# Reading an antibody interface on a PKD domain-containing protein

The target is a PKD domain-containing protein from Bacteroidota; the sequence shown may be only one of its domains.

Target sequence: MKATSVLFVAFLFFAASCGKTPFPCFIVSEKEDSIPVNKMVYFNAICSDNAKEYFWAFPNDSVAYEEYVGYIFRDTGNAEVSLMVGNGNKTQRMVKHLHVVQ

Starting antibody, heavy then light variable domain, each numbered sequentially along its chain: VH: QVHLVQSGAEVKEPGSSVTVSCKASGGSSWDHFISWVRQAPGQGLEWMGGIFPLYDYATSAQRFQGRVTFTADESTTTVYMDLSSLRSDDTAVYYCARMAESDDIEPGGPVRIYFDSWGQGTLVTVSS VL: EIVMTQSPATLSLSSGERATLSCRASRSVRSNLAWYQQKPGQAPRLLIYDASNRATGFSARFAGSGSGTEFTLTISSLQSEDSAIYYCQQTKEQKALTFGQGTKVEIK

Structure prediction before any mutation:
Amino acid sequence: MKATSVLFVAFLFFAASCGKTPFPCFIVSEKEDSIPVNKMVYFNAICSDNAKEYFWAFPNDSVAYEEYVGYIFRDTGNAEVSLMVGNGNKTQRMVKHLHVVQ
Amino acid sequence: QVHLVQSGAEVKEPGSSVTVSCKASGGSSWDHFISWVRQAPGQGLEWMGGIFPLYDYATSAQRFQGRVTFTADESTTTVYMDLSSLRSDDTAVYYCARMAESDDIEPGGPVRIYFDSWGQGTLVTVSS
Amino acid sequence: EIVMTQSPATLSLSSGERATLSCRASRSVRSNLAWYQQKPGQAPRLLIYDASNRATGFSARFAGSGSGTEFTLTISSLQSEDSAIYYCQQTKEQKALTFGQGTKVEIK
Repeated sequence: MKATSVLFVAFLFFAASCGKTPFPCFIVSEKEDSIPVNKMVYFNAICSDNAKEYFWAFPNDSVAYEEYVGYIFRDTGNAEVSLMVGNGNKTQRMVKHLHVVQ
Repeated sequence: QVHLVQSGAEVKEPGSSVTVSCKASGGSSWDHFISWVRQAPGQGLEWMGGIFPLYDYATSAQRFQGRVTFTADESTTTVYMDLSSLRSDDTAVYYCARMAESDDIEPGGPVRIYFDSWGQGTLVTVSS
Repeated sequence: EIVMTQSPATLSLSSGERATLSCRASRSVRSNLAWYQQKPGQAPRLLIYDASNRATGFSARFAGSGSGTEFTLTISSLQSEDSAIYYCQQTKEQKALTFGQGTKVEIK
């Protein structure tokens, strides 16, 4: 019990030394309510702040890791795209809901 | 085929500002990021920042933050670079360049970018 | 940010020789690398994108290769019109784009 208390304090001080909070932001190359099916759509995280790492989640368990990526939606209807950005210590995530049309 | 035409050469006093224009014709530039790159006499290329006009998004290289502003005018398909607090080491040729994307990628793959079209350059001379 | 280092600074060769230009990145840029050709008094011109894809209008004598931190531009059978300065550029960091300092290619 006594050794556990010392370790918790040490971990708290270490965590407090992290960099600035990353802020996810991304631009979609098509109108979000009129995404064309079967066409490459571009996703650009250039507007993110304090980000060193990128993680995208697309439909059908597709993922990507670059700041600027492309994706093709194969099904019409509602689709969810998420971007998580990180600075090595902290992460933040955002989601956009897109509408894919013929 | 996009063609970028820049405004003419400028001679400026130290401490003043300059605005260089870059007008697109023969193609679209509004949905492309337009970068600004400068080249001091006898030196290499230095990226300054740019603007993504369709999304009203501008960014600058760290060393120019606070001194450079990028704007765009849709009605004239023209982007502008304003550089303030000029000093003699700002003497350079200033280029605008359109950023293009490779479309030969797999879904979920990285978009590759490059400058596929460059303006003719604008010499800005800051007197010493 | 990512420092791009080119070598040699100047490459003087006879017509018909093979020119090899090197570009090194201080961190991995994967394949996010472009090459530009600049002739005196002209704007740079796109030559290679995505490390190895040749731009329209350049002969097959130009070839780009490499990935990660080490990249090469090769000009087989050097021609007089190839006299220029060649710049590499990393495009991995969209808000911190950087160029190498250039390699000048001259014909003896």

Every structure and every outcome below was computed, not measured, so "better" and "worse" describe predictions, not laboratory results.

## Heavy Gly109 to Ala, with light Asn32 to His

The first variant joined heavy Gly109 to Ala, in CDR-H3, with light Asn32 to His, in CDR-L1. Computed binding stayed about level, so the starting design remained the incumbent. Heavy Gly109 had paired backbone to backbone with target Gly70, and Ala109 kept that hydrogen bond. Light Asn32 had made no lasting contact, whereas His32 hydrogen-bonded to target Glu66. Elsewhere, heavy Ile105 lost its contact with target Met40. The new hydrogen bond probably added little on balance, though the pairing hides any separate effects.

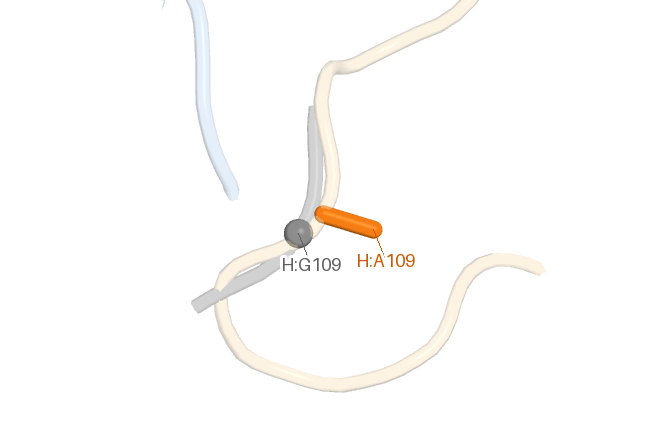
Heavy Gly109 to Ala, with the old side chain in gray and the new one in orange; target residues would be blue, but none is close enough to be drawn. Only one of the repeated predictions is pictured each time, with dashes for its possible hydrogen bonds; the text follows the consensus of the predictions, so the two can differ.

## Heavy Tyr57 to Val, with heavy Ile105 to Asn

This variant changed heavy Tyr57 in CDR-H2 to Val and heavy Ile105 in CDR-H3 to Asn. Predicted affinity increased, and both mutations were carried into the new incumbent. The Tyr57 side chain had hydrogen-bonded to the backbone of target Ile46 while resting against Ile46 and Cys47; Val57 gave up the hydrogen bond and sat against target Ile27 and Cys47. Ile105 had lain against target Met40 and Tyr42, and Asn105 instead hydrogen-bonded to Tyr42. Light Lys95 also gained a salt bridge with target Glu67, while heavy Gly109 lost its backbone pairing with Gly70. A small hydrophobic residue plausibly suits the Ile27 and Cys47 surface, but the gain belongs to the pair.

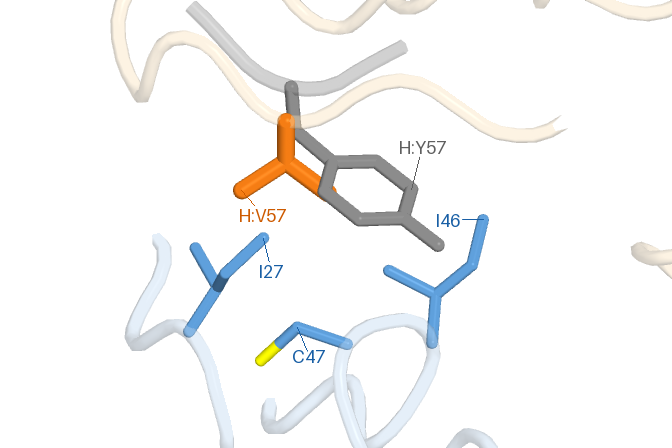
Heavy Tyr57 to Val, drawn with target Ile27, Ile46 and Cys47.

## Light Gln94 to Phe

Light Gln94, in CDR-L3, was replaced by Phe. Computed binding went down, and the incumbent stood. Gln94 had hydrogen-bonded to target Asn44 and touched Ile46, Glu67 and Tyr68. Phe94 lay against Asn44 and Ile46 only, and the neighboring light Lys95 lost its salt bridge with Glu67. Heavy Phe52 did gain contact with Ile46. The likely cost was polar: a Phe side chain cannot replace the hydrogen bond to Asn44.

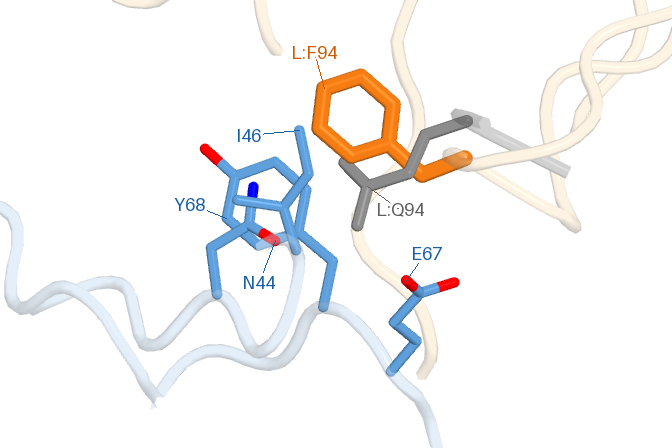
Light Gln94 to Phe, drawn with target Asn44, Ile46, Glu67 and Tyr68.

## Heavy Phe52 to Gln

Heavy Phe52, in CDR-H2, became Gln. Predicted affinity held steady, and the mutation was not kept. Phe52 had only grazed target Ile27 and Asn44, while Gln52 settled against Ile27. Nearby, heavy Tyr55 picked up contacts with target Val28 and Glu32, including a hydrogen bond to Glu32. Since Phe52 had contributed so little contact, its loss was probably cheap.

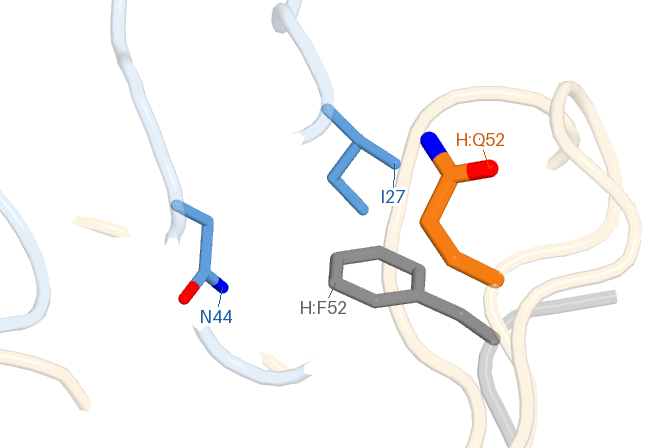
Heavy Phe52 to Gln, drawn with target Ile27 and Asn44.

## Heavy Tyr55 to Ile, with heavy Gly109 to Ser

Here heavy Tyr55 in CDR-H2 became Ile, and heavy Gly109 in CDR-H3 became Ser. Computed binding fell, leaving the incumbent in place. Ile55 still rested against target Ile27, as Tyr55 had. Ser109 stayed at the fringe of target Tyr68, Val69 and Gly70, much like the glycine before it, though no longer near Glu66. Light Gln94 even gained a hydrogen bond to Glu67. These contacts do not explain the drop, and nothing here shows which mutation caused it.

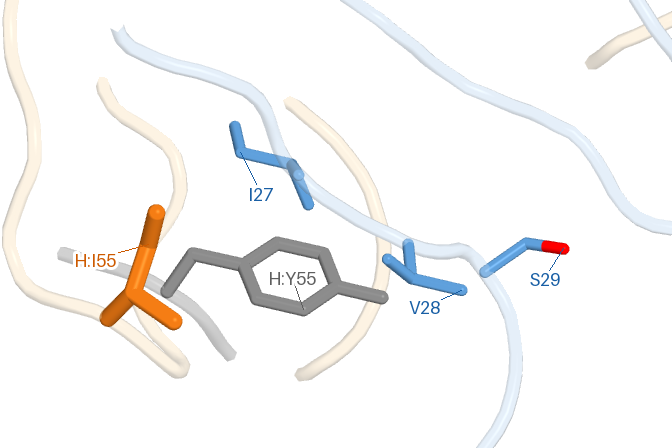
Heavy Tyr55 to Ile, drawn with target Ile27, Val28 and Ser29.

## Heavy Gly109 to Asp

At the same CDR-H3 position, heavy Gly109 was changed to Asp, this time alone. Predicted affinity increased, and Asp109 joined the incumbent. Yet the residue's own contacts hardly moved: like Gly109, Asp109 only skirted target Glu66, Tyr68, Val69 and Gly70. Heavy Asn105 added packing against target Tyr42, while light Arg30 lost a salt bridge with Glu66. An acidic side chain near Glu66 would not be an obvious choice, and the contacts leave the gain unexplained.

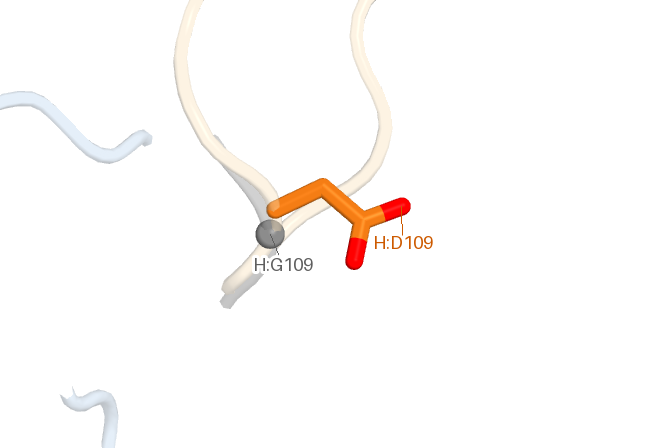
Heavy Gly109 to Asp; no target residue is close enough to be drawn.

## Heavy Tyr55 to Phe, with heavy Val111 to Thr

This variant combined heavy Tyr55 to Phe, in CDR-H2, with heavy Val111 to Thr, in CDR-H3. Computed binding went down, so neither mutation was retained. Phe55 kept the contact with target Ile27 but lost the side-chain hydrogen bond that Tyr55 had made to the backbone of Val28. Val111 had nestled against target Tyr42, Tyr68 and Val69. Thr111 kept the first two and the backbone pairing with Tyr68, and its side chain added a hydrogen bond to Tyr68's backbone, but it let go of Val69. Losing hydrophobic contact there may have hurt, although the Tyr55 change could share the blame.

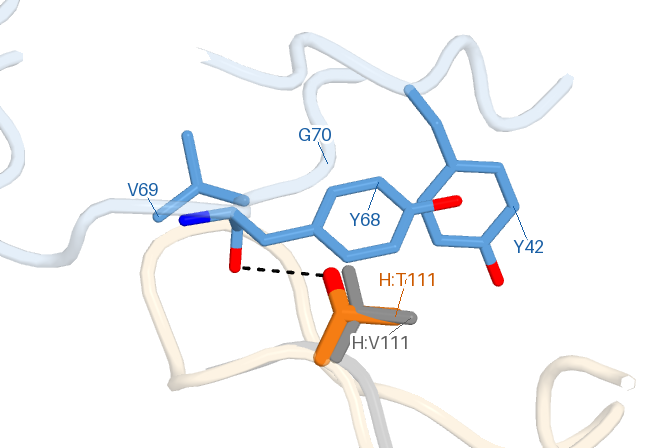
Heavy Val111 to Thr, drawn with target Tyr42, Tyr68, Val69 and Gly70.

## Heavy Pro110 to Ser

Heavy Pro110, in CDR-H3, was swapped for Ser. The prediction was essentially unchanged, and the incumbent kept its proline. Both residues lay against target Glu66, and light Arg30 regained its salt bridge with that same glutamate. With the direct contact preserved, a neutral result is unsurprising; the restored salt bridge brought no visible benefit.

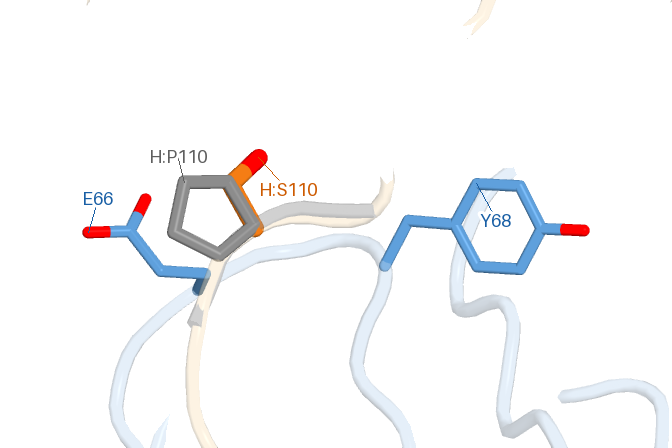
Heavy Pro110 to Ser, drawn with target Glu66 and Tyr68.

## Heavy Phe52 to His, with heavy Tyr55 to Phe

Two CDR-H2 mutations were made together: heavy Phe52 to His and heavy Tyr55 to Phe. Computed binding did not shift appreciably, and the incumbent was unaltered. His52 rested against target Ile27, which Phe52 had only brushed. Phe55 again held Ile27 without the hydrogen bond to Val28's backbone, and heavy Val57 lost its own contact with Ile27. Tyr55 to Phe was thus tolerated in this pairing, which hints that Val111 to Thr mattered more in the earlier pair, without proving it.

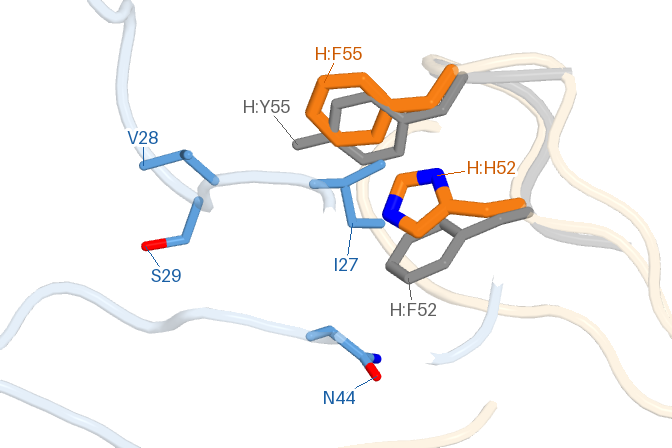
Heavy Tyr55 to Phe and heavy Phe52 to His, drawn with target Ile27, Val28, Ser29 and Asn44.

## Light Lys95 to Ser

Light Lys95, in CDR-L3, was shortened to Ser. Predicted affinity was about the same, and Lys95 stayed. The lysine side chain had hydrogen-bonded to the backbones of target Ile46 and Ser48, rested against Ile46 and formed a salt bridge with Glu67. Ser95 retained just a hydrogen bond to Glu67. Losing so much contact at no predicted cost is a useful caution: charged groups must shed water to pair, which may have offset much of the lysine's apparent value.

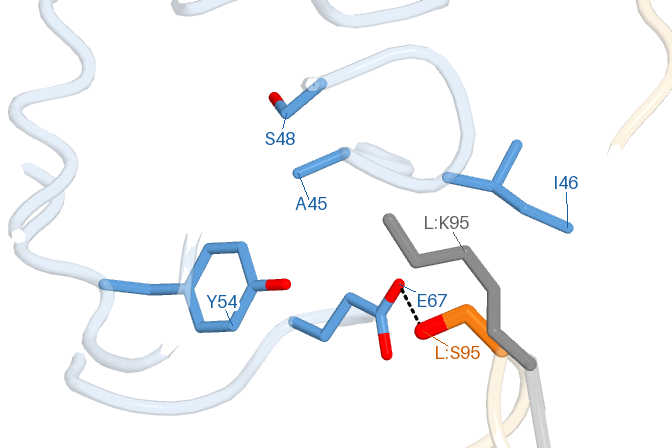
Light Lys95 to Ser, drawn with target Ala45, Ile46, Ser48, Tyr54 and Glu67.

## Heavy Gly108 to Leu

Heavy Gly108, in CDR-H3, was changed to Leu. Computed binding went up, and Leu108 entered the incumbent. Gly108 had offered only its backbone, paired with that of target Gly70. Leu108 preserved this pairing and added a side chain against target Phe58, Ser62, Ala64 and Tyr71. Heavy Asn105 lost its contacts with Tyr42 in exchange. The new hydrophobic contact, much of it with nonpolar or aromatic residues, is the likely source of the gain.

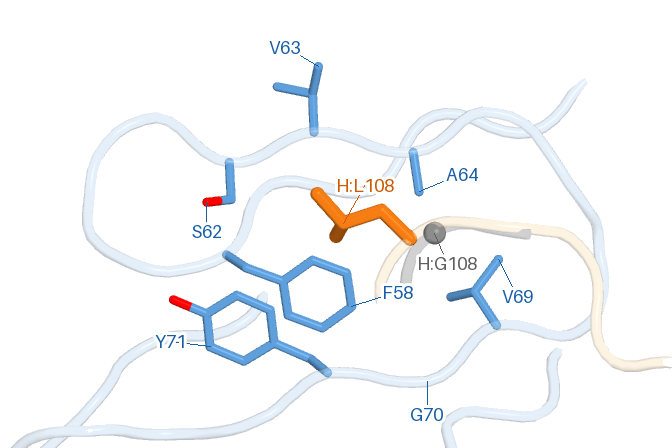
Heavy Gly108 to Leu, drawn with target Phe58, Ser62, Val63, Ala64, Val69, Gly70 and Tyr71.

## Heavy Glu106 to Ile

Heavy Glu106, also in CDR-H3, was replaced by Ile. Predicted affinity decreased sharply, and the mutation was dropped. Neither Glu106 nor Ile106 did more than skim target Met40, so direct contact cannot account for the result. The changes lay elsewhere: heavy Phe33 lost target Ile46, and heavy Glu101 lost both its hydrogen bond to and its packing against Tyr68. Heavy Phe52 and Met99 moved onto Tyr68 instead. Losing the charge at 106 may have disturbed the wider arrangement.

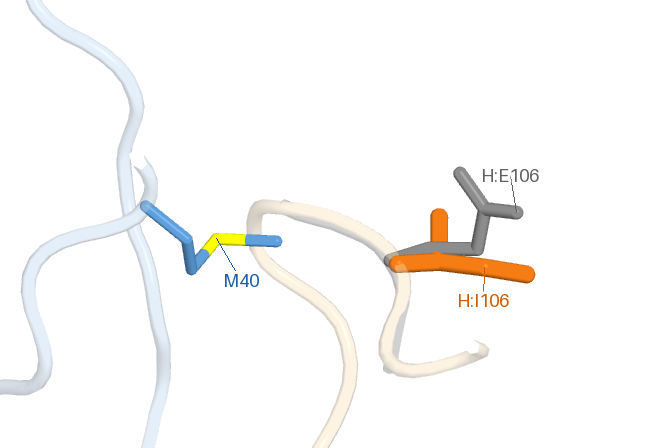
Heavy Glu106 to Ile, drawn with target Met40.

## Heavy Phe52 to Ile, with heavy Leu108 to Asp

This variant paired heavy Phe52 to Ile, in CDR-H2, with heavy Leu108 to Asp, in CDR-H3. Computed binding dropped by a wide margin, and the incumbent survived intact. Ile52, like Phe52, made only light contact, near target Ile27, Asn44 and Ile46. Asp108 kept the backbone pairing with Gly70 and hydrogen-bonded to Ser62, but of the leucine's side-chain packing only Ala64 remained. A charged group probably fits this largely hydrophobic patch poorly, although the two mutations were not separated.

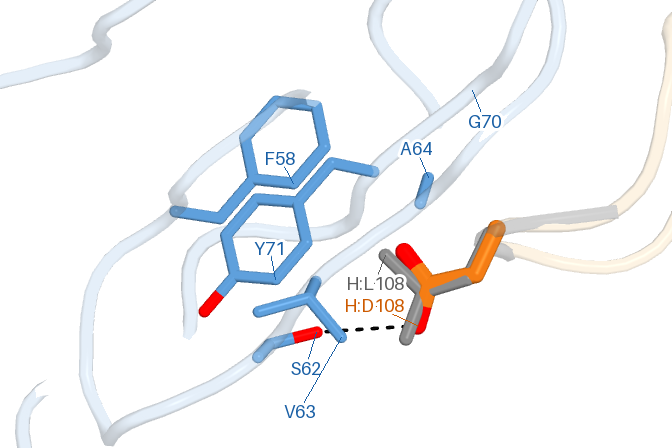
Heavy Leu108 to Asp, drawn with target Phe58, Ser62, Val63, Ala64, Gly70 and Tyr71.

## Heavy Leu108 to Phe, with light Gln94 to Tyr

Heavy Leu108 to Phe, in CDR-H3, was combined with light Gln94 to Tyr, in CDR-L3. Predicted affinity fell steeply, and neither mutation was adopted. Phe108 reproduced all of the leucine's listed contacts, including the backbone pairing with Gly70. Tyr94 touched target Asn44, Ile46, Glu67 and Tyr68 but lost the hydrogen bond to Asn44, the same loss seen with Phe94. That may be part of the cost; the contacts do not explain its size, and a poor fit of the bulkier Phe108 cannot be excluded.

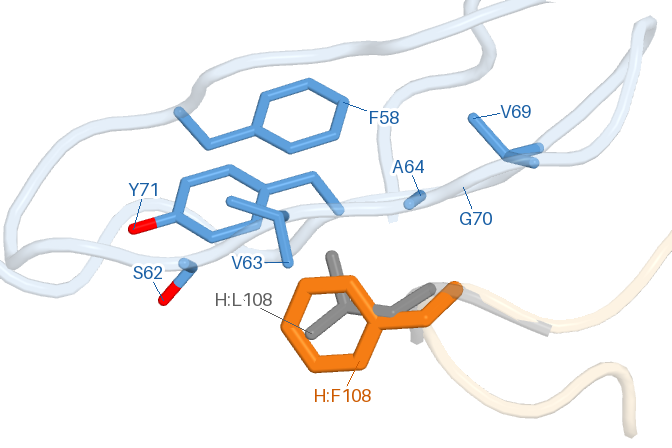
Heavy Leu108 to Phe, drawn with target Phe58, Ser62, Val63, Ala64, Val69, Gly70 and Tyr71.

## Heavy Tyr55 to Asn

Heavy Tyr55, in CDR-H2, was changed to Asn on its own. Computed binding was nearly unmoved, and the incumbent kept Tyr55. Asn55 still rested against target Ile27, and its side chain hydrogen-bonded to the backbone of Val28. Around it, heavy Phe52 gained Ile46 and heavy Glu101 gained Tyr42, while heavy Phe33 lost Ile46 and light Lys92 lost a salt bridge with Glu66. Heavy Asp31 also came near target Glu30, a like-charge approach. These gains and losses plausibly balanced.

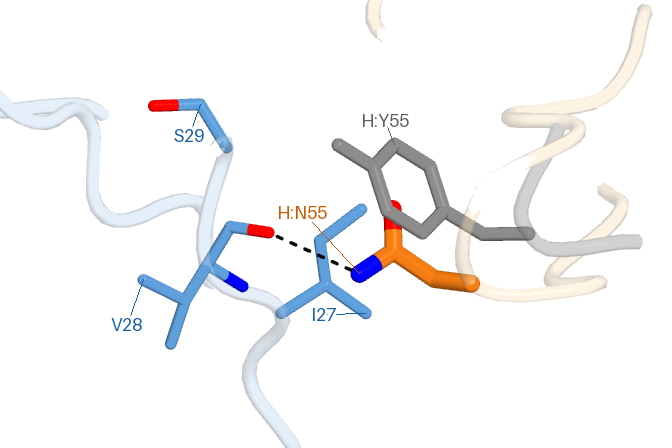
Heavy Tyr55 to Asn, drawn with target Ile27, Val28 and Ser29.

## The final design

The best design overall was the incumbent carrying four heavy-chain mutations: Tyr57 to Val, Ile105 to Asn, Gly109 to Asp and Gly108 to Leu. Its computed binding was far above the starting antibody's, and its interface was modelled with confidence.

Final antibody, heavy then light variable domain: VH: QVHLVQSGAEVKEPGSSVTVSCKASGGSSWDHFISWVRQAPGQGLEWMGGIFPLYDVATSAQRFQGRVTFTADESTTTVYMDLSSLRSDDTAVYYCARMAESDDNEPLDPVRIYFDSWGQGTLVTVSS VL: EIVMTQSPATLSLSSGERATLSCRASRSVRSNLAWYQQKPGQAPRLLIYDASNRATGFSARFAGSGSGTEFTLTISSLQSEDSAIYYCQQTKEQKALTFGQGTKVEIK

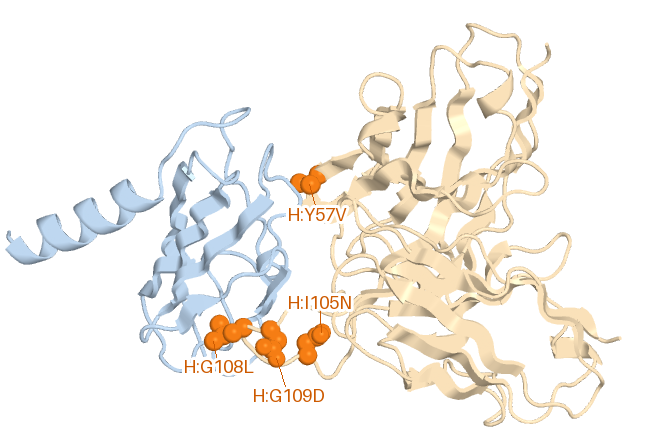
The whole final complex, with the target in pale blue, the antibody in pale orange, and the side chains that differ from the start as orange spheres.

## What this target wants from a binder

The predictions favor a CDR-H3 that pairs its backbone with target Tyr68 and Gly70 while filling the nearby hydrophobic surface. At heavy 108, Leu beat Gly on its own; Asp and Phe both appeared in much weaker variants, but always with a second mutation. Heavy 111 seems to want a hydrophobic Val, with the same doubt about Thr. At heavy 109, Asp was favored over Gly for reasons the contacts do not reveal. Heavy 106 should stay Glu, since Ile was heavily penalized.

In CDR-H2, Val57 was favored together with Asn105, so neither can claim the gain alone. Heavy 52 and 55 looked forgiving: Gln52 and Asn55 were neutral alone, as were His52 and Phe55 together, though Ile at either position appeared only in losing pairs.

On the light chain, position 94 favors Gln, a polar side chain able to hydrogen-bond to target Asn44; aromatic replacements are best avoided. Lys95 makes many contacts, yet Ser was predicted to do as well.

Heavy Phe33, Glu101, Pro107 and Ile113 also line the final interface, but they were never varied, so their importance remains untested.